Point variants of an antibody Fv designed against a GntR-family regulatory protein

The starting design was an antibody Fv modelled against a GntR-family regulatory protein from Micromonosporaceae, where it lay across two helical segments and the loop between them. All structures and outcomes described here are computed predictions, plausible but not verified by measurement.

Target sequence: MSEAAYLQVARDIREQVSSGQLKPGDKLPSFAALCESYGVSNTVIRAAMLLLKAEGLIDGRQGKGVYITKTPPR

Starting design: VH: QVQLVQSGAEVKKPGASVKVSCKASGYSFEVHAINWMRQAPGQGLEWMGWIWADGGRKTYADKFQGRVTFTLDTSISTAYMELSRLRSDDTAVYYCARGAGFFRNLKYWGQGTLVTVSS VL: DVVMTQSPLSLPVTLGQPASISCRSSQSVLASSGFTYLHWYLQKPGQSPQLLIYLVSNRASGVPDRFSGSGSGTDFTLKISRVEAEDVGVYYCMQVLDGRPTFGQGTKLEIK

Structure prediction before any mutation:
Amino acid sequence: MSEAAYLQVARDIREQVSSGQLKPGDKLPSFAALCESYGVSNTVIRAAMLLLKAEGLIDGRQGKGVYITKTPPR
Amino acid sequence: QVQLVQSGAEVKKPGASVKVSCKASGYSFEVHAINWMRQAPGQGLEWMGWIWADGGRKTYADKFQGRVTFTLDTSISTAYMELSRLRSDDTAVYYCARGAGFFRNLKYWGQGTLVTVSS
Amino acid sequence: DVVMTQSPLSLPVTLGQPASISCRSSQSVLASSGFTYLHWYLQKPGQSPQLLIYLVSNRASGVPDRFSGSGSGTDFTLKISRVEAEDVGVYYCMQVLDGRPTFGQGTKLEIK
């Protein structure tokens, strides 16, 4: 069964943080670059980012972009 | 437009070092890792390692550990690869490349820098 | 390291005919997220490699739909439905599951 694309993207980013490939304080690429990386629409990336923000893994810094804020719980 | 522009061809003697530059434009330099590859004449592509501009994190391929050094000058959005104790089998075209996102595909490539090592 | 093995290494093809290139990895390149980090590149004569297919089956921007990728697990295939003169070059598969790319040996496609 396929998983909704935004959940798959969110899990991939979450796992990059938990594995240490991404660290708290790292700035995320633009949404356009993320769309290109994953082969998904802007709507999918927005949904993934909303989920990650709700979990506290990312946050926006006004005028500076979107950043990783913490390592996900185990 | 994302562009990676490399320094010009080099001719070196065995035992010398070479430093290749890769100037990036069209994106936020500190967000993306720069990967280095090489390709000996008539041969395939070989990954040498990467450096991430934010924080200076880097990884070297095992084959090059101890001979290669990656550095950055973030003020001019430029990455450098230095290979020391050159041998004739280091003759190759050297490439820098960056992924579409973080580092998962290599979408954007420099034009390549030929390094010739001959006595 | 994950070893990537391509076949054939040399592929002469008549214009307008299909071509198929196989790539096999020594271990799975499937992330726990469900993404399979397997990409294809074309290096045209005298040029830098260019991204052709990413994540097994997605065409990069500007890549014609005659190119398609497929596969799973350790076995992957690039297909060209009708070879054109501009398709000449060396094709590479690459895996990058752990952020440490490894390339296949390359498949040289030539028009015969």

Heavy- and light-chain residues carry the prefixes H: and L:, and target residues carry none. Numbering is sequential along each chain. The heavy chain covered the target loop from Gln21 to Pro29 and reached the helical residues Gln16, Glu36 and Ser37. The light chain lay along the helix from Gln8 to Glu15 and against Tyr38 and Gly39. Each variant was made from, and compared with, the best design so far, termed the baseline.

(1) Mutating H:lysine 107 to aspartate weakened predicted binding. This CDR-H3 lysine had rested against Glu36 and formed a salt bridge with it. The variant could not be placed reliably, but replacing an ion pair with two neighbouring negative charges was a likely cause.

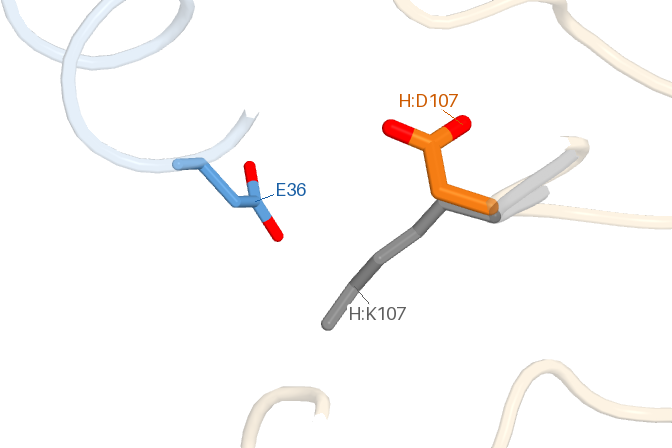
H:lysine 107 (gray) to aspartate (orange), overlaid on the baseline pose beside target Glu36 (blue). Dashes in these pictures mark polar contacts in a single prediction; some don't hold up in repeat predictions, and the text doesn't count them.

(2) Computed binding went down on changing L:serine 32 to tryptophan. The serine, in CDR-L1, had hydrogen-bonded to Glu15. No dependable pose emerged; the mutation removed the hydroxyl, and the indole may have been too bulky so close to the helix.

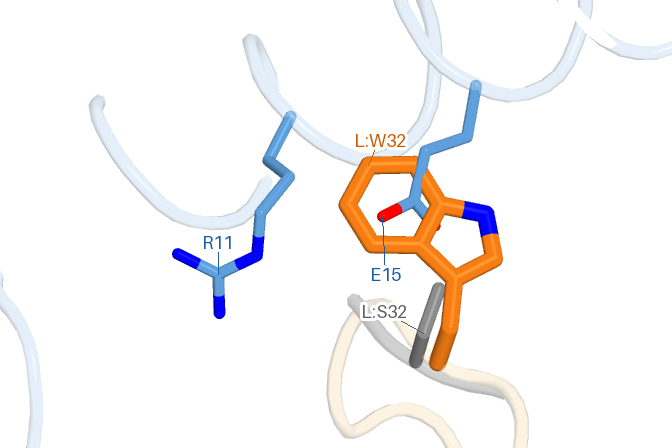
L:serine 32 to tryptophan, overlaid on the baseline pose near Arg11 and Glu15.

(3) H:arginine 57 to lysine gave weaker predicted binding. From CDR-H2, the arginine had paired with Asp26 while lying against the like-charged Lys23. The variant's placement was uncertain. Since lysine kept the charge, the reach and broader hydrogen bonding of the guanidinium group probably mattered.

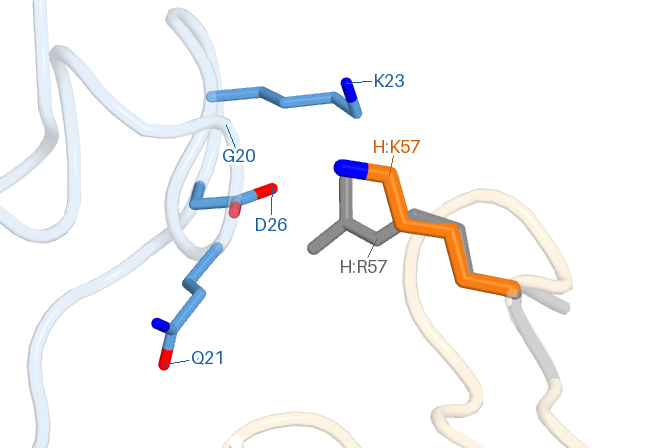
H:arginine 57 to lysine, overlaid on the baseline pose near Gln21, Lys23 and Asp26.

(4) With L:phenylalanine 35 changed to tryptophan, computed binding fell. The CDR-L1 phenyl ring had nestled among Gln8, Val9, Asp12 and Tyr38, bridging both helices. A larger ring may not have fitted there, although no reliable pose was available to confirm this.

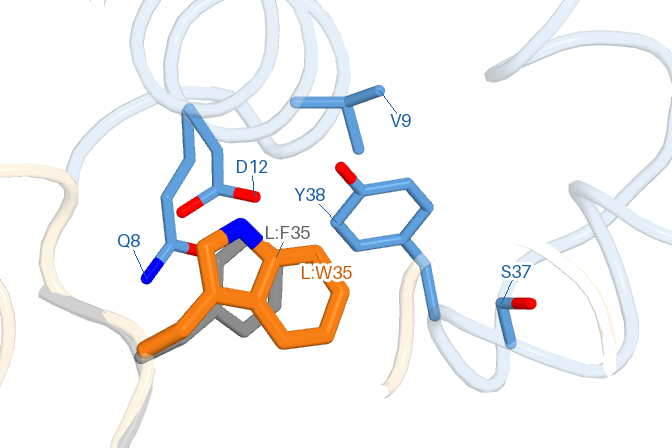
L:phenylalanine 35 to tryptophan, overlaid on the baseline pose among Gln8, Val9, Asp12 and Tyr38.

(5) Predicted binding was weaker for H:valine 31 to isoleucine. The valine, in CDR-H1, had sat against Lys27 and Pro29. The new contacts could not be assigned with confidence, but the loop perhaps left little room for an extra carbon.

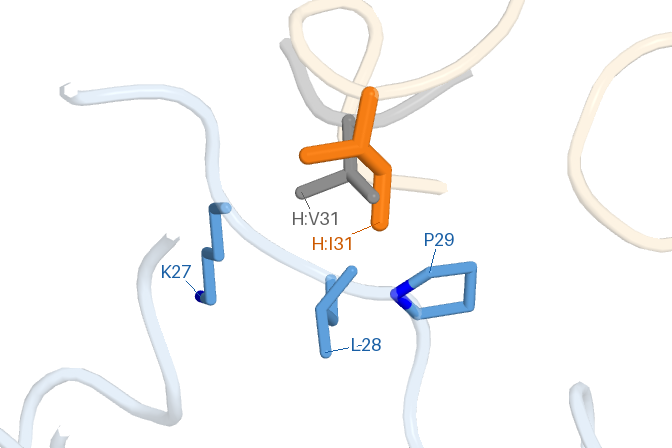
H:valine 31 to isoleucine, with Lys27, Leu28 and Pro29.

(6) L:serine 33 to arginine lowered computed binding. This CDR-L1 serine had lain against Asp12 and hydrogen-bonded to it, with backbone hydrogen bonds to Gln8, Arg11 and Glu15. The variant had no well-defined placement, possibly because a long side chain prevented so close an approach.

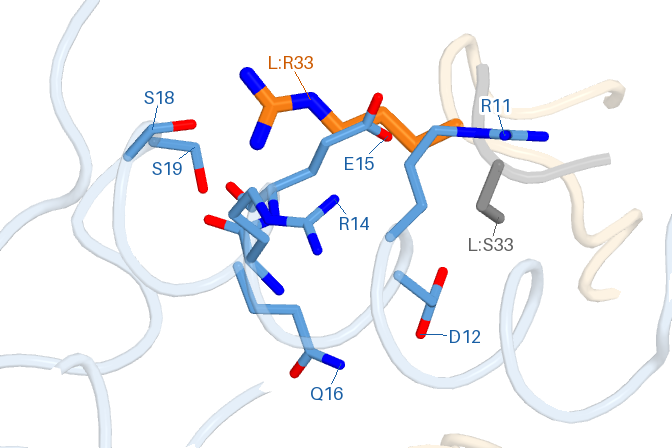
L:serine 33 to arginine, overlaid on the baseline pose near Arg11, Asp12, Arg14 and Glu15.

(7) L:serine 32 to threonine left predicted binding about the same, and the baseline was kept. Threonine preserved the hydrogen bond to Glu15 and added a backbone hydrogen bond to Arg11. Set beside variant 2, this suggested that the position suited a small hydroxyl side chain.

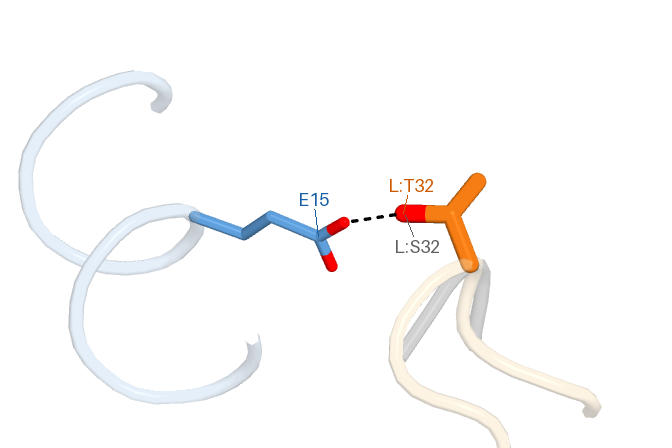
L:serine 32 to threonine, with Glu15.

(8) Changing L:phenylalanine 35 to glutamine sent computed binding down. The ring that had contacted Gln8, Val9, Asp12 and Tyr38 gave way to a flexible polar group, and no trustworthy pose resulted. Together with variant 4, this pointed to a need for a nonpolar group of about phenylalanine's size.

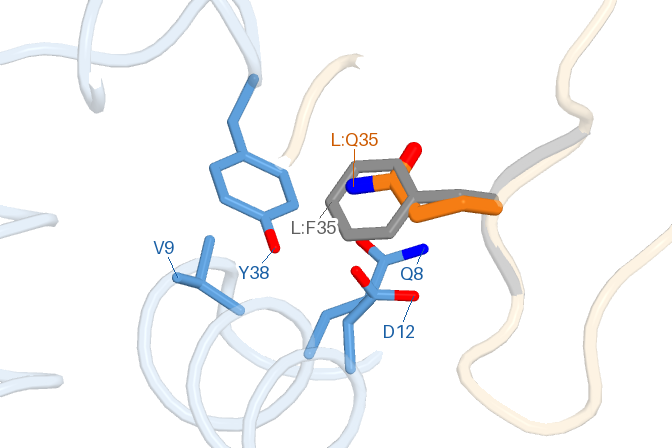
L:phenylalanine 35 to glutamine, overlaid on the baseline pose among Gln8, Val9, Asp12 and Tyr38.

(9) Computed binding was essentially unchanged by H:alanine 100 to valine, which was not retained. In CDR-H3, valine kept alanine's contact with Glu36, reached Ala33 and made a backbone hydrogen bond to Ser37. However, H:Val31 and H:His32 both lost contact with Pro29, which may have offset those gains.

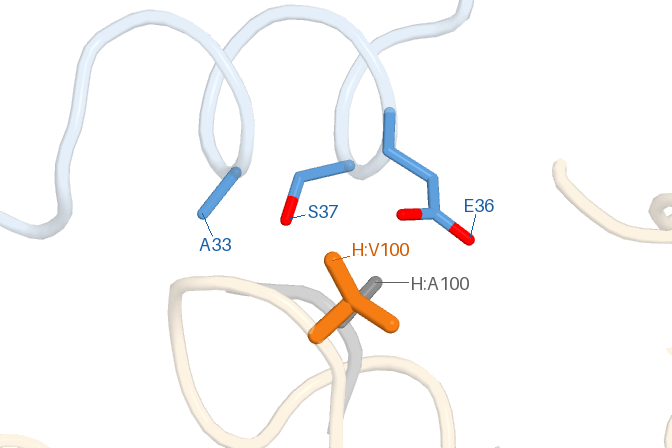
H:alanine 100 to valine, with Ala33, Glu36 and Ser37.

(10) L:glycine 99 to phenylalanine made predicted binding much stronger, and this variant replaced the starting design as the baseline. The CDR-L3 glycine had made no consistent target contact, whereas the ring lay against Gln16 and Gln21, where the helix gave way to the loop. Covering these residues with a broad, flat side chain probably outweighed the loss of contact between H:Arg104 and Gln16.

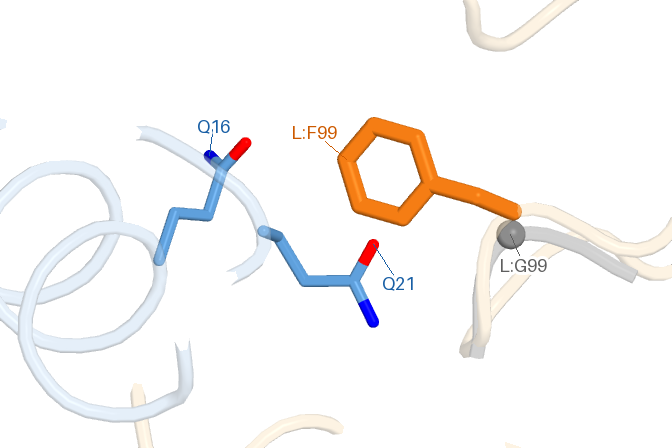
L:glycine 99 to phenylalanine, with Gln16 and Gln21.

(11) For H:tryptophan 52 to phenylalanine, computed binding went down. The CDR-H2 indole had pressed against Leu22 and Asp26, but the smaller ring only grazed these residues and Gln21. Contacts gained by H:Trp50 and H:Phe103 with Gln21 apparently did not make up for the reduced coverage.

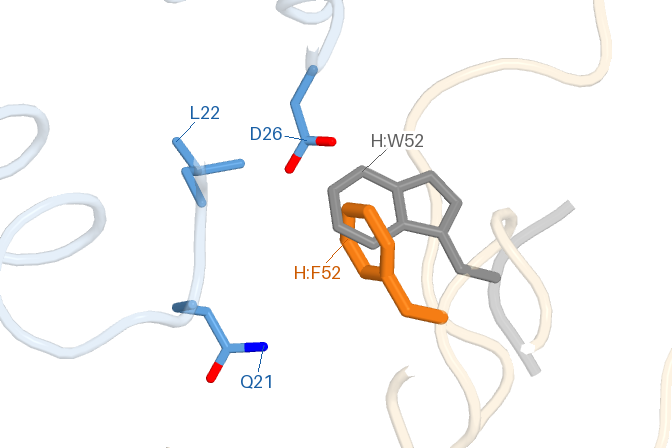
H:tryptophan 52 to phenylalanine, with Gln21, Leu22 and Asp26.

(12) Computed binding went up with H:phenylalanine 103 to glutamine, and the mutation was carried forward. In the baseline, this CDR-H3 ring had no persistent target contact. Glutamine merely brushed Gln21, while H:Trp50 came to rest against that residue. These contacts did not clearly explain the gain, though removing an unused hydrophobic ring may have helped.

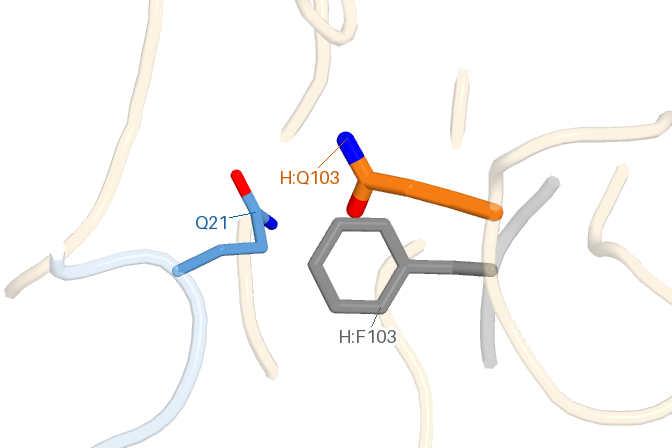
H:phenylalanine 103 to glutamine, with Gln21.

(13) L:tyrosine 37 to tryptophan strengthened predicted binding and entered the baseline. This CDR-L1 position exchanged a hydrogen bond to Asp12 for packing against Tyr38. Elsewhere, H:Trp50 lost its contact with Gln21, as did L:Phe35 with Asp12. The aromatic contact made by the larger indole was presumably worth more than the interactions given up.

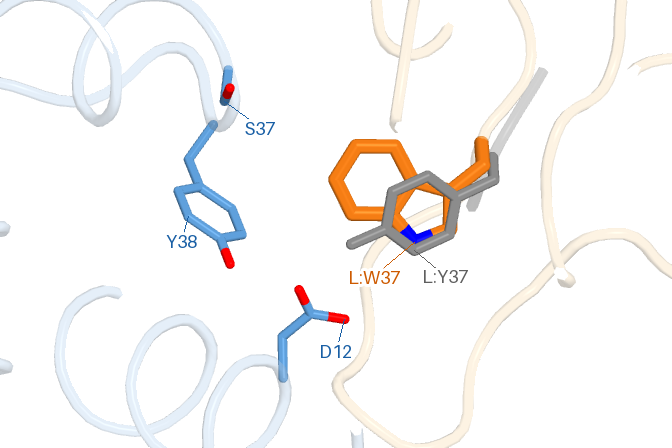
L:tyrosine 37 to tryptophan, with Asp12, Ser37 and Tyr38.

(14) Predicted binding held level on mutating L:phenylalanine 99 to tyrosine, so phenylalanine stayed. Both rings lay against Gln16 and Gln21, suggesting that the ring supplied the benefit and the hydroxyl added little. H:Arg57 also came close to the like-charged Lys23, with no evident net cost.

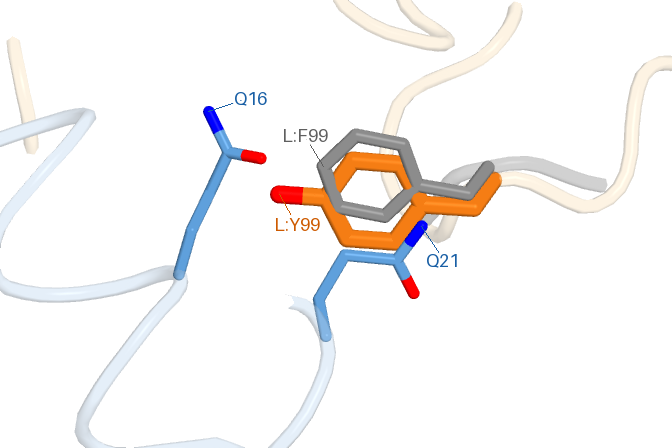
L:phenylalanine 99 to tyrosine, with Gln16 and Gln21.

(15) H:alanine 100 to serine made no appreciable difference to computed binding and was not adopted. Serine maintained the contact with Glu36 and added a hydrogen bond to Ser37. That bond may only have repaid the cost of stripping water from the hydroxyl.

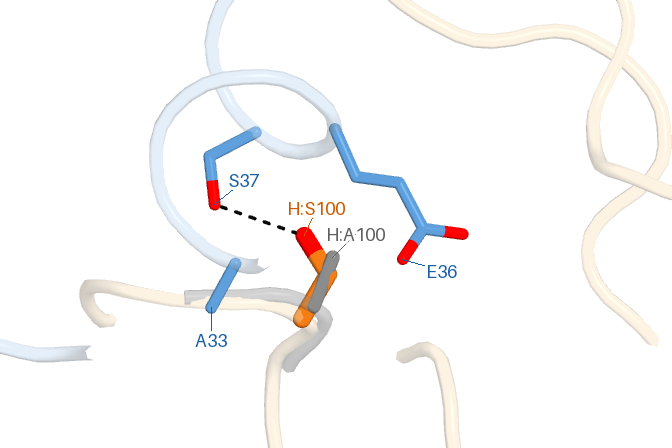
H:alanine 100 to serine, with Ala33, Glu36 and Ser37.

The highest-ranked design was variant 13, which combined L:glycine 99 to phenylalanine, H:phenylalanine 103 to glutamine and L:tyrosine 37 to tryptophan. Its predicted binding was much stronger than that of the starting design, and its interface was modelled with confidence.

Final design: VH: QVQLVQSGAEVKKPGASVKVSCKASGYSFEVHAINWMRQAPGQGLEWMGWIWADGGRKTYADKFQGRVTFTLDTSISTAYMELSRLRSDDTAVYYCARGAGFQRNLKYWGQGTLVTVSS VL: DVVMTQSPLSLPVTLGQPASISCRSSQSVLASSGFTWLHWYLQKPGQSPQLLIYLVSNRASGVPDRFSGSGSGTDFTLKISRVEAEDVGVYYCMQVLDFRPTFGQGTKLEIK

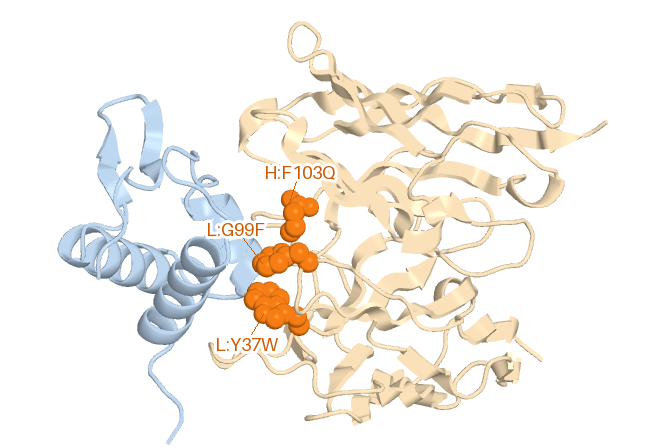
The final complex, with the target in pale blue, the binder in pale orange and the side chains that differ from the starting design as orange spheres.

Against this target, the predictions favored aromatic side chains sized to each site. In the final model, H:Phe102 sat in a largely hydrophobic patch formed by Ile13, Gln16, Leu22, Leu28, Pro29, Leu34 and Tyr38, although this position was never varied. Around it, the preferred residues were phenylalanine or tyrosine at L:99 over Gln16 and Gln21, tryptophan at L:37 against Tyr38, tryptophan at H:52 against Leu22, and phenylalanine at L:35 between the helices.

The predictions also favored matching the target's acidic residues, with H:Lys107 at Glu36, H:Arg57 at Asp26, and serine or threonine at L:32 beside Glu15. The final model contained further salt bridges, not probed by mutation, from H:Arg104 to Asp12 and from H:Glu30 to Lys27. Alanine, valine and serine served about equally at H:100, and glutamine was preferred to phenylalanine at H:103 with L:Phe99 present. The changes to avoid were a negative charge facing Glu36, lysine at H:57, bulky residues at L:32 or L:33, a longer side chain at H:31, a smaller ring at H:52, and either a larger ring or a polar side chain at L:35.